# Editing a minibinder against an IS110 family transposase

The target was an IS110 family transposase from Actinomycetes.

Target sequence: MTVIIGMDPHKRSATIEIINQSATILATGRYGTDAAGYREMVTAAQQFPDRVWAIEGCNGVGRHLAHRLIHDGESVIDVPAKLSAQVRVFATGNGRKTDPVDAHSVALAALRSPNLRR

Starting minibinder, 83 residues: SEFERSLRKFKEDVEALAREVKNKDLSDKQISTKIFDIALDNREFLSDNGMGPRETFKFIRALIIGAGSEQLARVAAELAARA

This is the structural model for those sequences.
Amino acid sequence: MTVIIGMDPHKRSATIEIINQSATILATGRYGTDAAGYREMVTAAQQFPDRVWAIEGCNGVGRHLAHRLIHDGESVIDVPAKLSAQVRVFATGNGRKTDPVDAHSVALAALRSPNLRR
Amino acid sequence: SEFERSLRKFKEDVEALAREVKNKDLSDKQISTKIFDIALDNREFLSDNGMGPRETFKFIRALIIGAGSEQLARVAAELAARA
């Protein structure tokens, strides 16, 4: 069963949330975006062998992470920041703060938008 | 300055890899992993200067031309071509 790993990357850290196809949260974590943090994050993801990474802005602050994942054989989906922000507004009142996009909103955007696949 | 310190750190990381490649029999995959590690470990500097993966790998290759091994230069070039 394919899980979706939603990622909200920042300069120094990335937050992930892993959901199943029913949007049930299976795991969460926060990792450094340096080489050591990357290894910890991938190690945590390995408990779910059938996985796809959904990253907000693969051409933005997370682009080195996204490229490293692709190079390492992982499946990666680019989630436009506008879309994850809209999902956040739709789901809750959290849309009052439009700057931060959490990993949950990224994962849900990917789950609900099959035409985002790379 | 912060730029100069960050650039120096990046160059030092690349030079350390060049020495390691010169002194060890590393596979292309081991070298590519170490190059990606350098990129992640310098992500703030690279991001602040608009350097994505492709630009980063080209810069790494440029830093090692004439001083590094042909293997290291080739792996960096291959990563840049794929980026």
């Amino acid at each position: 069963m394919t899980v979706i790993i939603g990622m909200d990357p920042h300069k120094r850290s990335a937050t992930i949330e892993i959901i199943n196809q029913s949007a049930t949260i299976l795991a969460t974590g926060r990792y450094g975006t340096d080489a050591a943090g990357y290894r910890e994050m991938v190690t945590a993801a390995q408990q779910f062998p059938d996985r796809v990474w959904a990253i907000e802005g693969c051409n933005g602050v997370g682009r080195h992470l996204a490229h490293r994942l692709i190079h390492d054989g992982e499946s990666v989906i680019d989630v436009p920041a506008k879309l994850s922000a809209q999902v956040r507004v739709f789901a809750t009142g959290n849309g009052r703060k439009t700057d931060p996009v959490d990993a949950h909103s990224v994962a849900l955007a990917a789950l609900r938008s099959p035409n985002l696949r790379r | 300055s912060e730029f100069e310190r960050s650039l120096r750190k990046f160059k030092e990381d690349v030079e350390a890899l060049a020495r390691e490649v010169k002194n060890k029999d590393l596979s292309d995959k081991q070298i590519s992993t170490k190059i990606f590690d350098i990129a992640l470990d310098n992500r703030e500097f690279l991001s602040d200067n608009g350097m994505g993966p492709r630009e980063t790998f080209k810069f790494i290759r440029a830093l090692i031309i004439g001083a590094g091994s042909e293997q290291l230069a080739r792996v960096a070039a291959e990563l840049a071509a794929r980026a």

All structures and binding outcomes here were predicted by computer, and none was measured in an experiment.

## Helix 2 acids and the C-terminus

Trial 1 made D37E and E44R in the starting design, the first parent sequence, and was predicted to destabilize the complex severely. On binder helix 2, D37 had formed salt bridges with target R39 and R68, and E44 with target R12. The variant could not be placed reliably. Putting arginine opposite arginine was a likely problem, though the longer acid at 37 may also have fitted poorly.

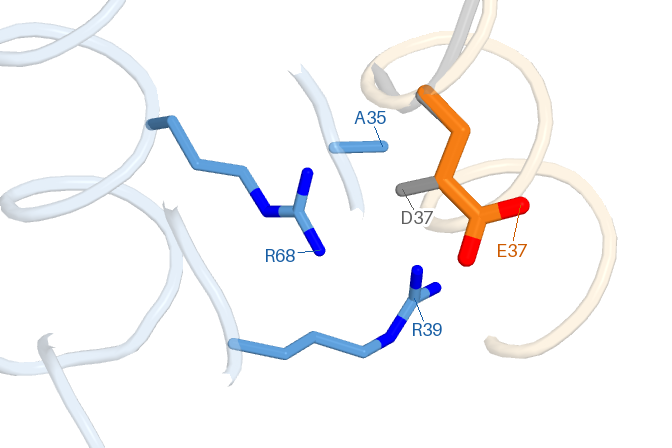
D37E overlaid on the parent pose near target A35, R39 and R68, with the old side chain gray, the new one orange and target residues blue. Each close-up shows one of several predicted models, with close polar atoms joined by dashes; the text goes by what most predictions agree on, which may be fewer bonds.

Trial 2, A83K at the binder's C-terminus, was predicted to destabilize the complex. Alanine had grazed target H67, whereas lysine found no lasting partner. Binder R43 and L46 gained packing on target H64, but binder D48 lost its salt bridge to target K11 and binder F57 left target H67. Those indirect losses may have outweighed the gains.

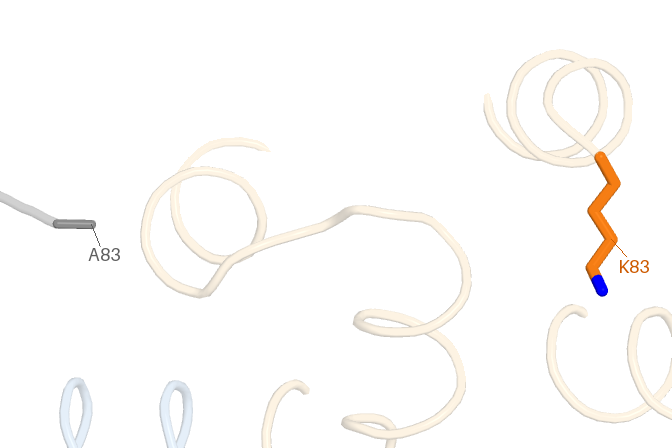
A83K, with the old binder overlaid on the new pose and no target residue near enough to draw.

In trial 3, D41E on helix 2 destabilized the modelled complex. Both acids hydrogen-bonded to the backbone of target A35 and sat close to the negative charge of target D34. Glutamate added packing on A35, so the contacts did not readily explain the decline.

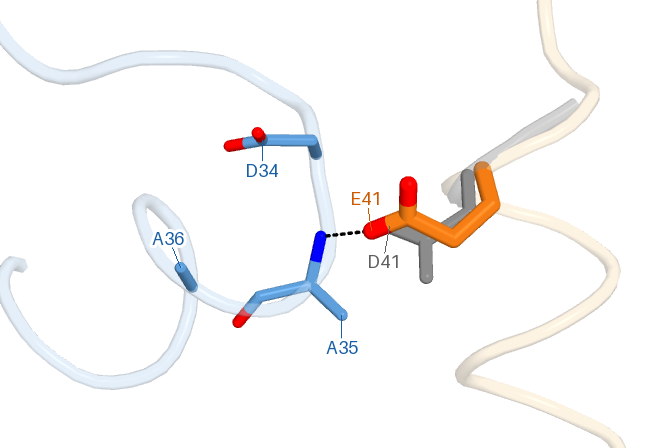
D41E beside target D34, A35 and A36.

## The central patch and the loop before helix 3

Trial 4 combined G52K and L79V, and a large destabilization was predicted. In the binder, loop residue G52 had lightly touched target R63 and H64, while L79 on helix 4 had brushed target H71. No dependable pose emerged. Lysine may have restricted the loop or been repelled by R63, but its effect was not separated from the valine's.

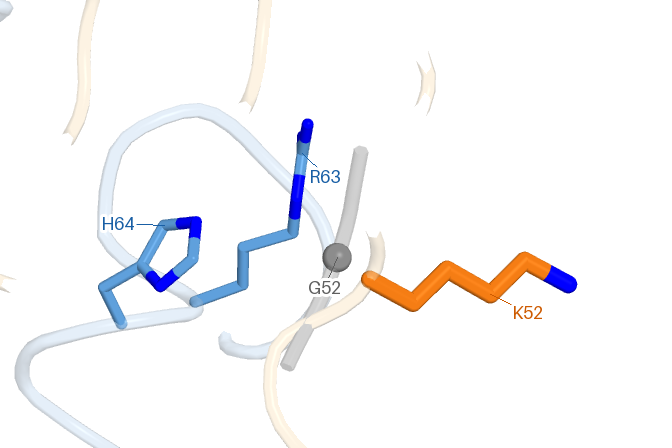
G52K near target R63 and H64.

L40Y and D41F, in trial 5, were predicted to destabilize the complex greatly. Binder L40 had nestled from helix 2 among target D34, A35, Y38, H64 and L65, next to the hydrogen bond made by binder D41. The variant's binding geometry was uncertain, and two adjacent aromatic rings were plausibly too bulky for this patch.

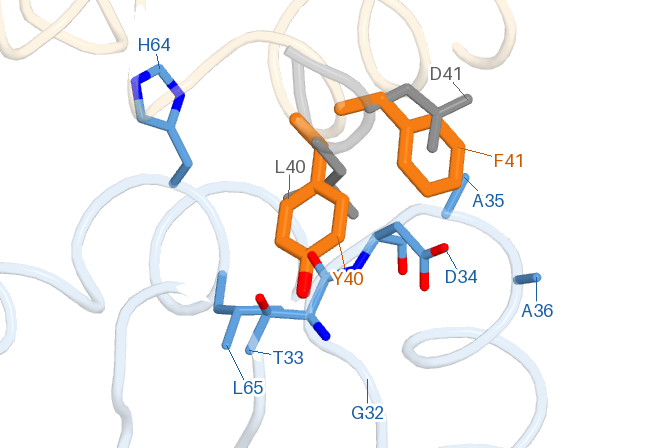
L40Y and D41F overlaid on the parent pose, with target residues including D34, A35, H64 and L65.

Trial 6 paired D41W with P53Y, which strongly destabilized the predicted complex. P53, at the start of binder helix 3, had rested against target R63, H64 and H67. With no trustworthy new pose, crowding could only be inferred, either from tyrosine replacing the compact proline or from tryptophan beside target A35.

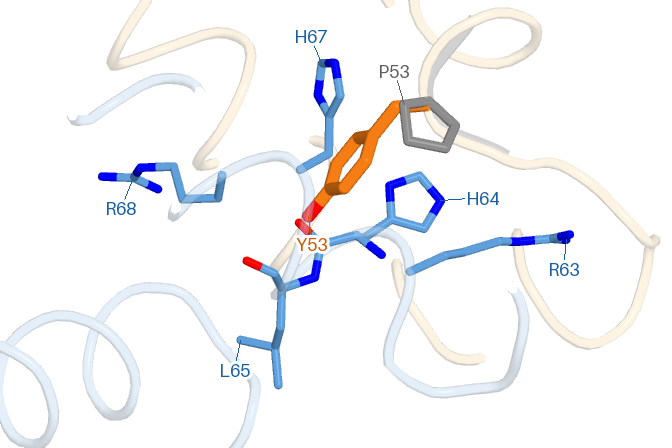
P53Y overlaid on the parent pose near target R63, H64, L65, H67 and R68.

For G52Q and T56H in trial 7, the prediction was a major destabilization. Binder G52 and helix 3 residue T56 had both just reached target H64, and the variant settled into no clear arrangement. Both trials that replaced G52 fared badly, hinting that the loop needed glycine's flexibility, although each carried a second edit.

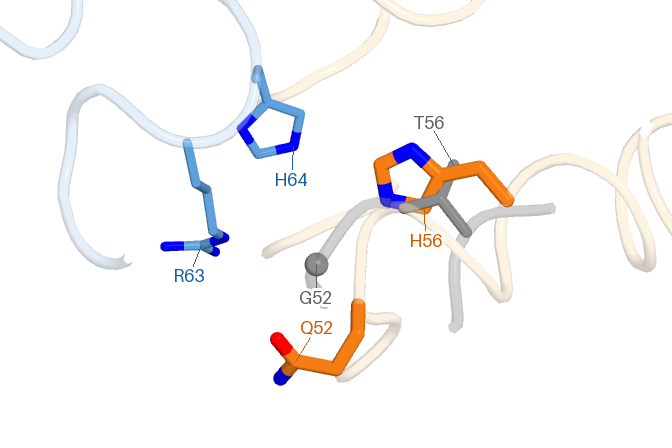
T56H and G52Q beside target R63 and H64.

Trial 8 introduced D41Y and M51D and was predicted to destabilize the complex sharply. Binder M51, in the loop, had hydrogen-bonded to target H64 through its backbone, which aspartate could in principle also do. No reliable pose showed whether it did. The added charge or another ring at 41 could have been responsible.

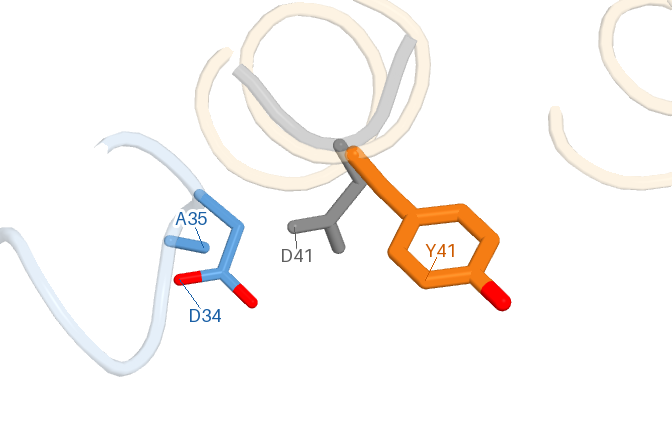
D41Y overlaid on the parent pose beside target D34 and A35.

With R43K and P53G, trial 9 heavily destabilized the computed complex. R43 on binder helix 2 had hydrogen-bonded to target T33 and the K11 backbone while lying against T33 and D34. The new contacts could not be established. Lysine lacks arginine's broad, flat group of hydrogen-bond donors, and glycine lacks proline's ring, so either edit could have removed an anchor.

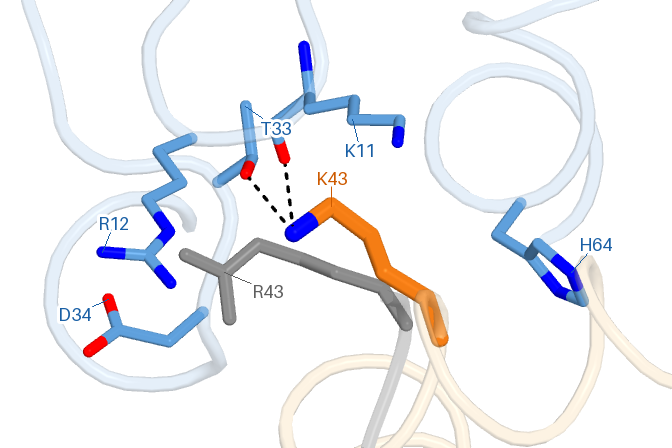
R43K among target K11, R12, T33, D34 and H64.

## Along the face of helix 2

Trial 10, F36S with L46M, was predicted to destabilize the complex by a wide margin. Binder F36 had lain against target H67, R68 and H71, whereas binder L46 had only skimmed target H64. The variant had no convincing placement. Loss of the aromatic ring seemed the likelier cause, since serine could hardly cover the same surface.

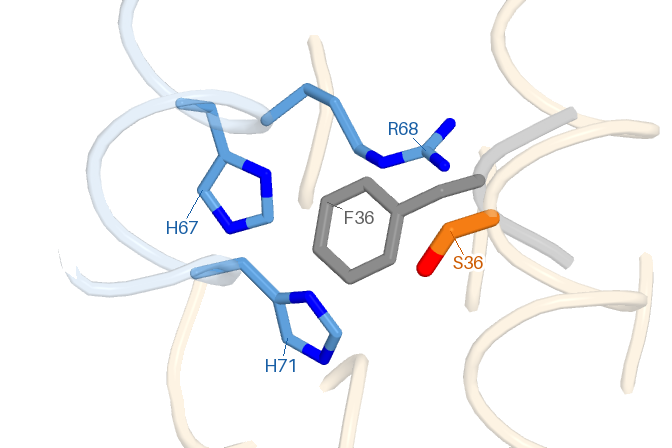
F36S facing target H67, R68 and H71.

F36D and L40D followed in trial 11, with severe destabilization predicted. Both binder positions had supplied hydrophobic packing, against target H67, R68 and H71 and around target Y38 and L65 respectively. No credible pose remained, probably because short acids filled less space and were costly to remove from water.

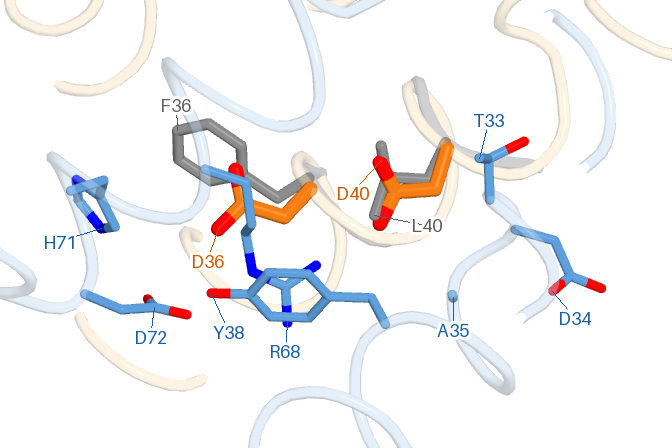
L40D and F36D overlaid on the parent pose, with target residues including D34, Y38, R68 and H71.

In trial 12, E44K and L46E greatly destabilized the modelled complex. Binder position 44 lost the acid that had paired with target R12, and position 46 acquired a charge near target H64. The pose was unresolved, but the result fitted the charge repulsion suspected in trial 1.

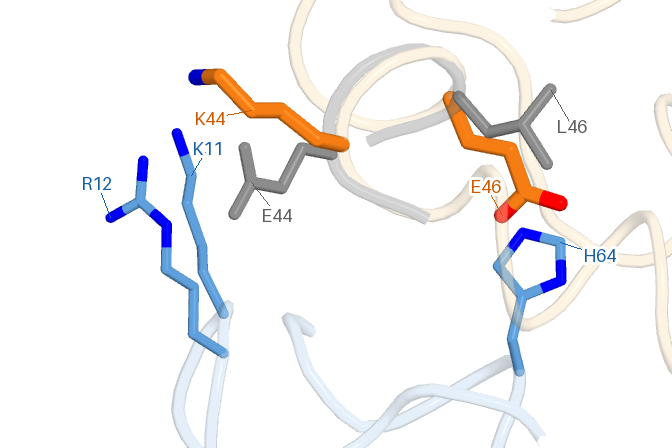
E44K and L46E overlaid on the parent pose near target K11, R12 and H64.

Trial 13 made D41N and M51L, which were predicted to stabilize the complex, and both entered the parent sequence. Binder N41 kept the hydrogen bond to the target A35 backbone without placing a negative charge beside target D34. Binder L51 preserved the backbone bond to target H64. Relief of repulsion by a neutral residue of similar size was a plausible explanation, though this trial alone could not assign the credit.

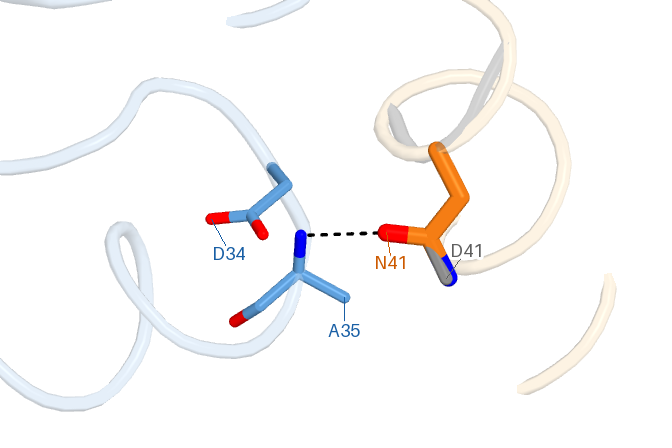
D41N beside target D34 and A35.

## Around target K11 and R12

Trial 14 added D37K and E44F to the new parent sequence, and the complex was predicted to be far less stable. The edits removed the binder acids that had paired with target R39, R68 and R12, leaving no well-defined pose. Lysine facing two arginines probably compounded the loss.

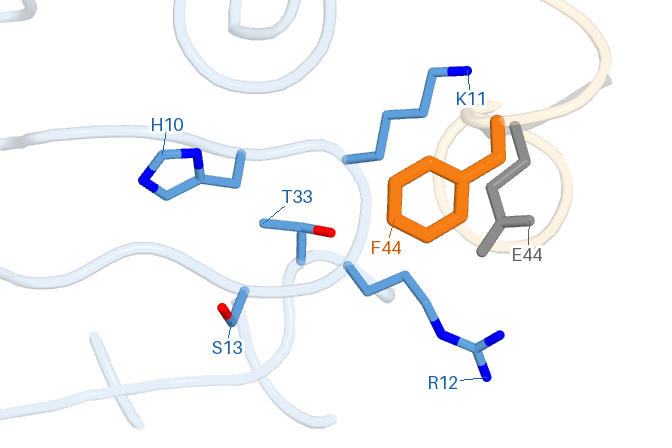
E44F overlaid on the parent pose near target H10, K11, R12, S13 and T33.

E44W and A83Q, in trial 15, were predicted to destabilize the complex strongly. Binder W44 lay against target K11 and R12 and hydrogen-bonded to the K11 backbone, while binder Q83 bonded to target H67. However, the R12 salt bridge disappeared, as did binder F57's packing on H67. The new contacts apparently could not compensate.

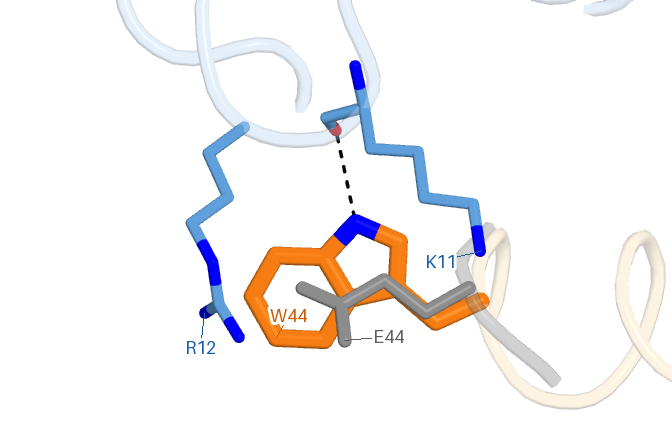
E44W beside target K11 and R12.

Trial 16 combined E44D and S47Y, which stabilized the predicted complex and were carried forward. Binder D44 formed salt bridges with both target K11 and R12, where glutamate had paired only with R12. One turn along helix 2, S47 had scarcely reached K11, but Y47 packed against target K11, V61, R63 and H64 and hydrogen-bonded to the V61 backbone. Binder R43 also gained packing on target R12, and binder L79 on target H71. Tyrosine seemed to fill unused space while aspartate preserved the charge pairing, but neither was tested alone.

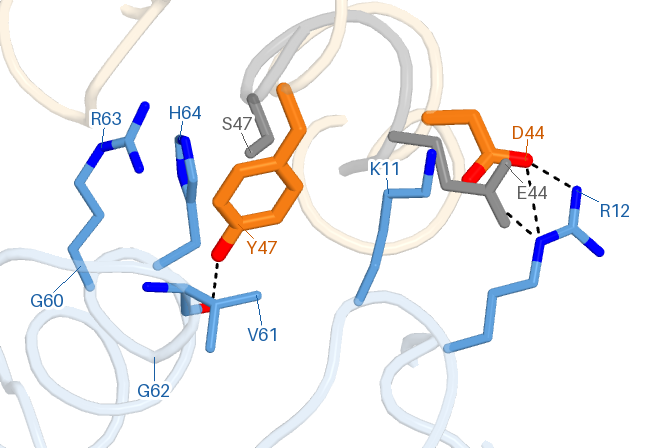
S47Y and E44D, with target residues including K11, R12, V61, R63 and H64.

## The loop and the early turns of helix 2

In trial 17, the reversion L51M was predicted to stabilize the complex, and it joined the parent sequence. The loop's backbone bond to target H64 persisted, while binder L40 and L79 lost packing on target R68 and H71 respectively, so the contacts did not explain the gain. The result did suggest that D41N had been the useful edit in trial 13, although the surrounding sequence had since changed.

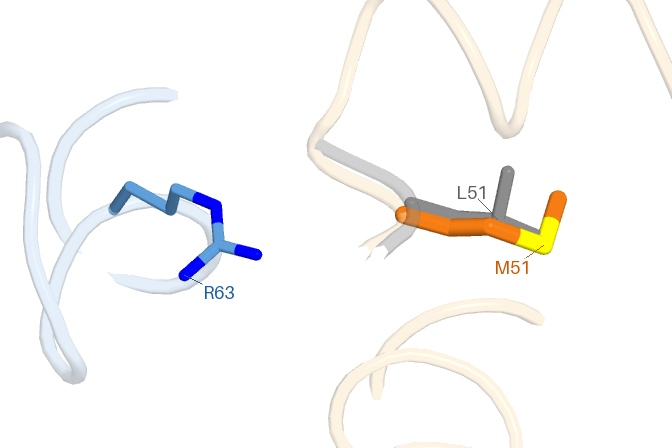
L51M near target R63.

Trial 18 brought D37Y and M51Y, with a large destabilization predicted. Tyrosine at binder position 37 could not replace the salt bridges to target R39 and R68, and a ring at 51 may have disturbed the loop by target H64. Both explanations remained tentative because the variant could not be positioned with confidence.

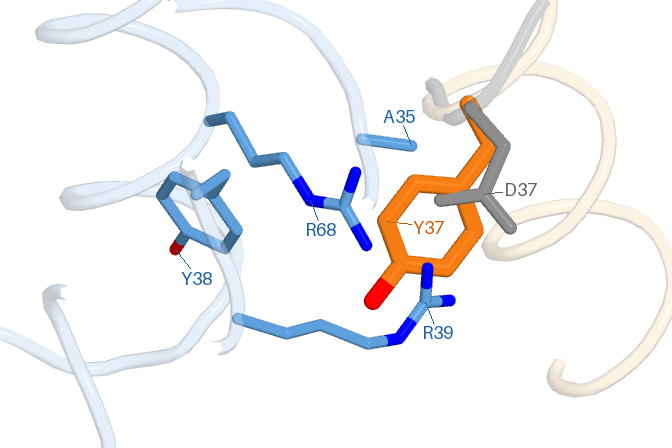
D37Y overlaid on the parent pose near target A35, Y38, R39 and R68.

S32F on helix 2, in trial 19, was predicted to destabilize the complex severely. Serine had made only glancing contact with target H71. Phenylalanine packed against it, and binder L40 regained contact with target R68. These added contacts left the decline unexplained.

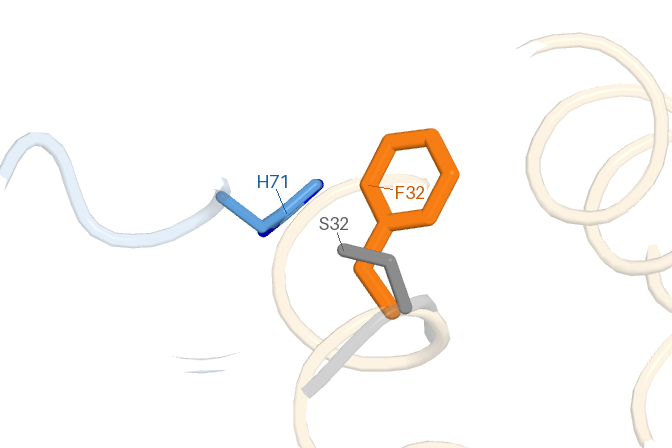
S32F beside target H71.

## What this target wants from a binder

The best design carried D41N, E44D and S47Y and was predicted to form a far more stable complex than the starting design.

Final sequence: SEFERSLRKFKEDVEALAREVKNKDLSDKQISTKIFDIALNNRDFLYDNGMGPRETFKFIRALIIGAGSEQLARVAAELAARA

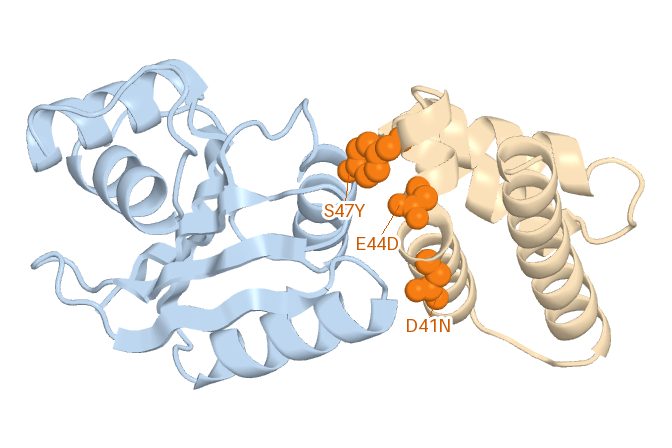
The final complex, with the target pale blue, the binder pale orange and side chains that differ from the start as orange spheres.

The predictions favored an interface carried by binder helix 2, with aromatic F36 against target H67, R68 and H71, and aliphatic L40 against the patch around target Y38 and L65. Binder acids matched the target's basic residues: D37 with R39 and R68, D44 with R12 (its only salt bridge in the final model), and D48 with K11. Small, neutral N41 suited the spot beside target D34, binder R43 supplied hydrogen bonds, and binder Y47 combined packing with a bond to the target V61 backbone. Beyond helix 2, the favored binder kept M51 and G52 in the loop, with P53 and F57 against target H67.

The predictions disfavored variants that removed the acids at binder positions 37 or 44, made 36 or 40 small and polar, or put aromatic rings at 40, 41 or 53, although that evidence came from paired edits. The single edits S32F, D41E and A83K were also disfavored, even though each added a contact somewhere.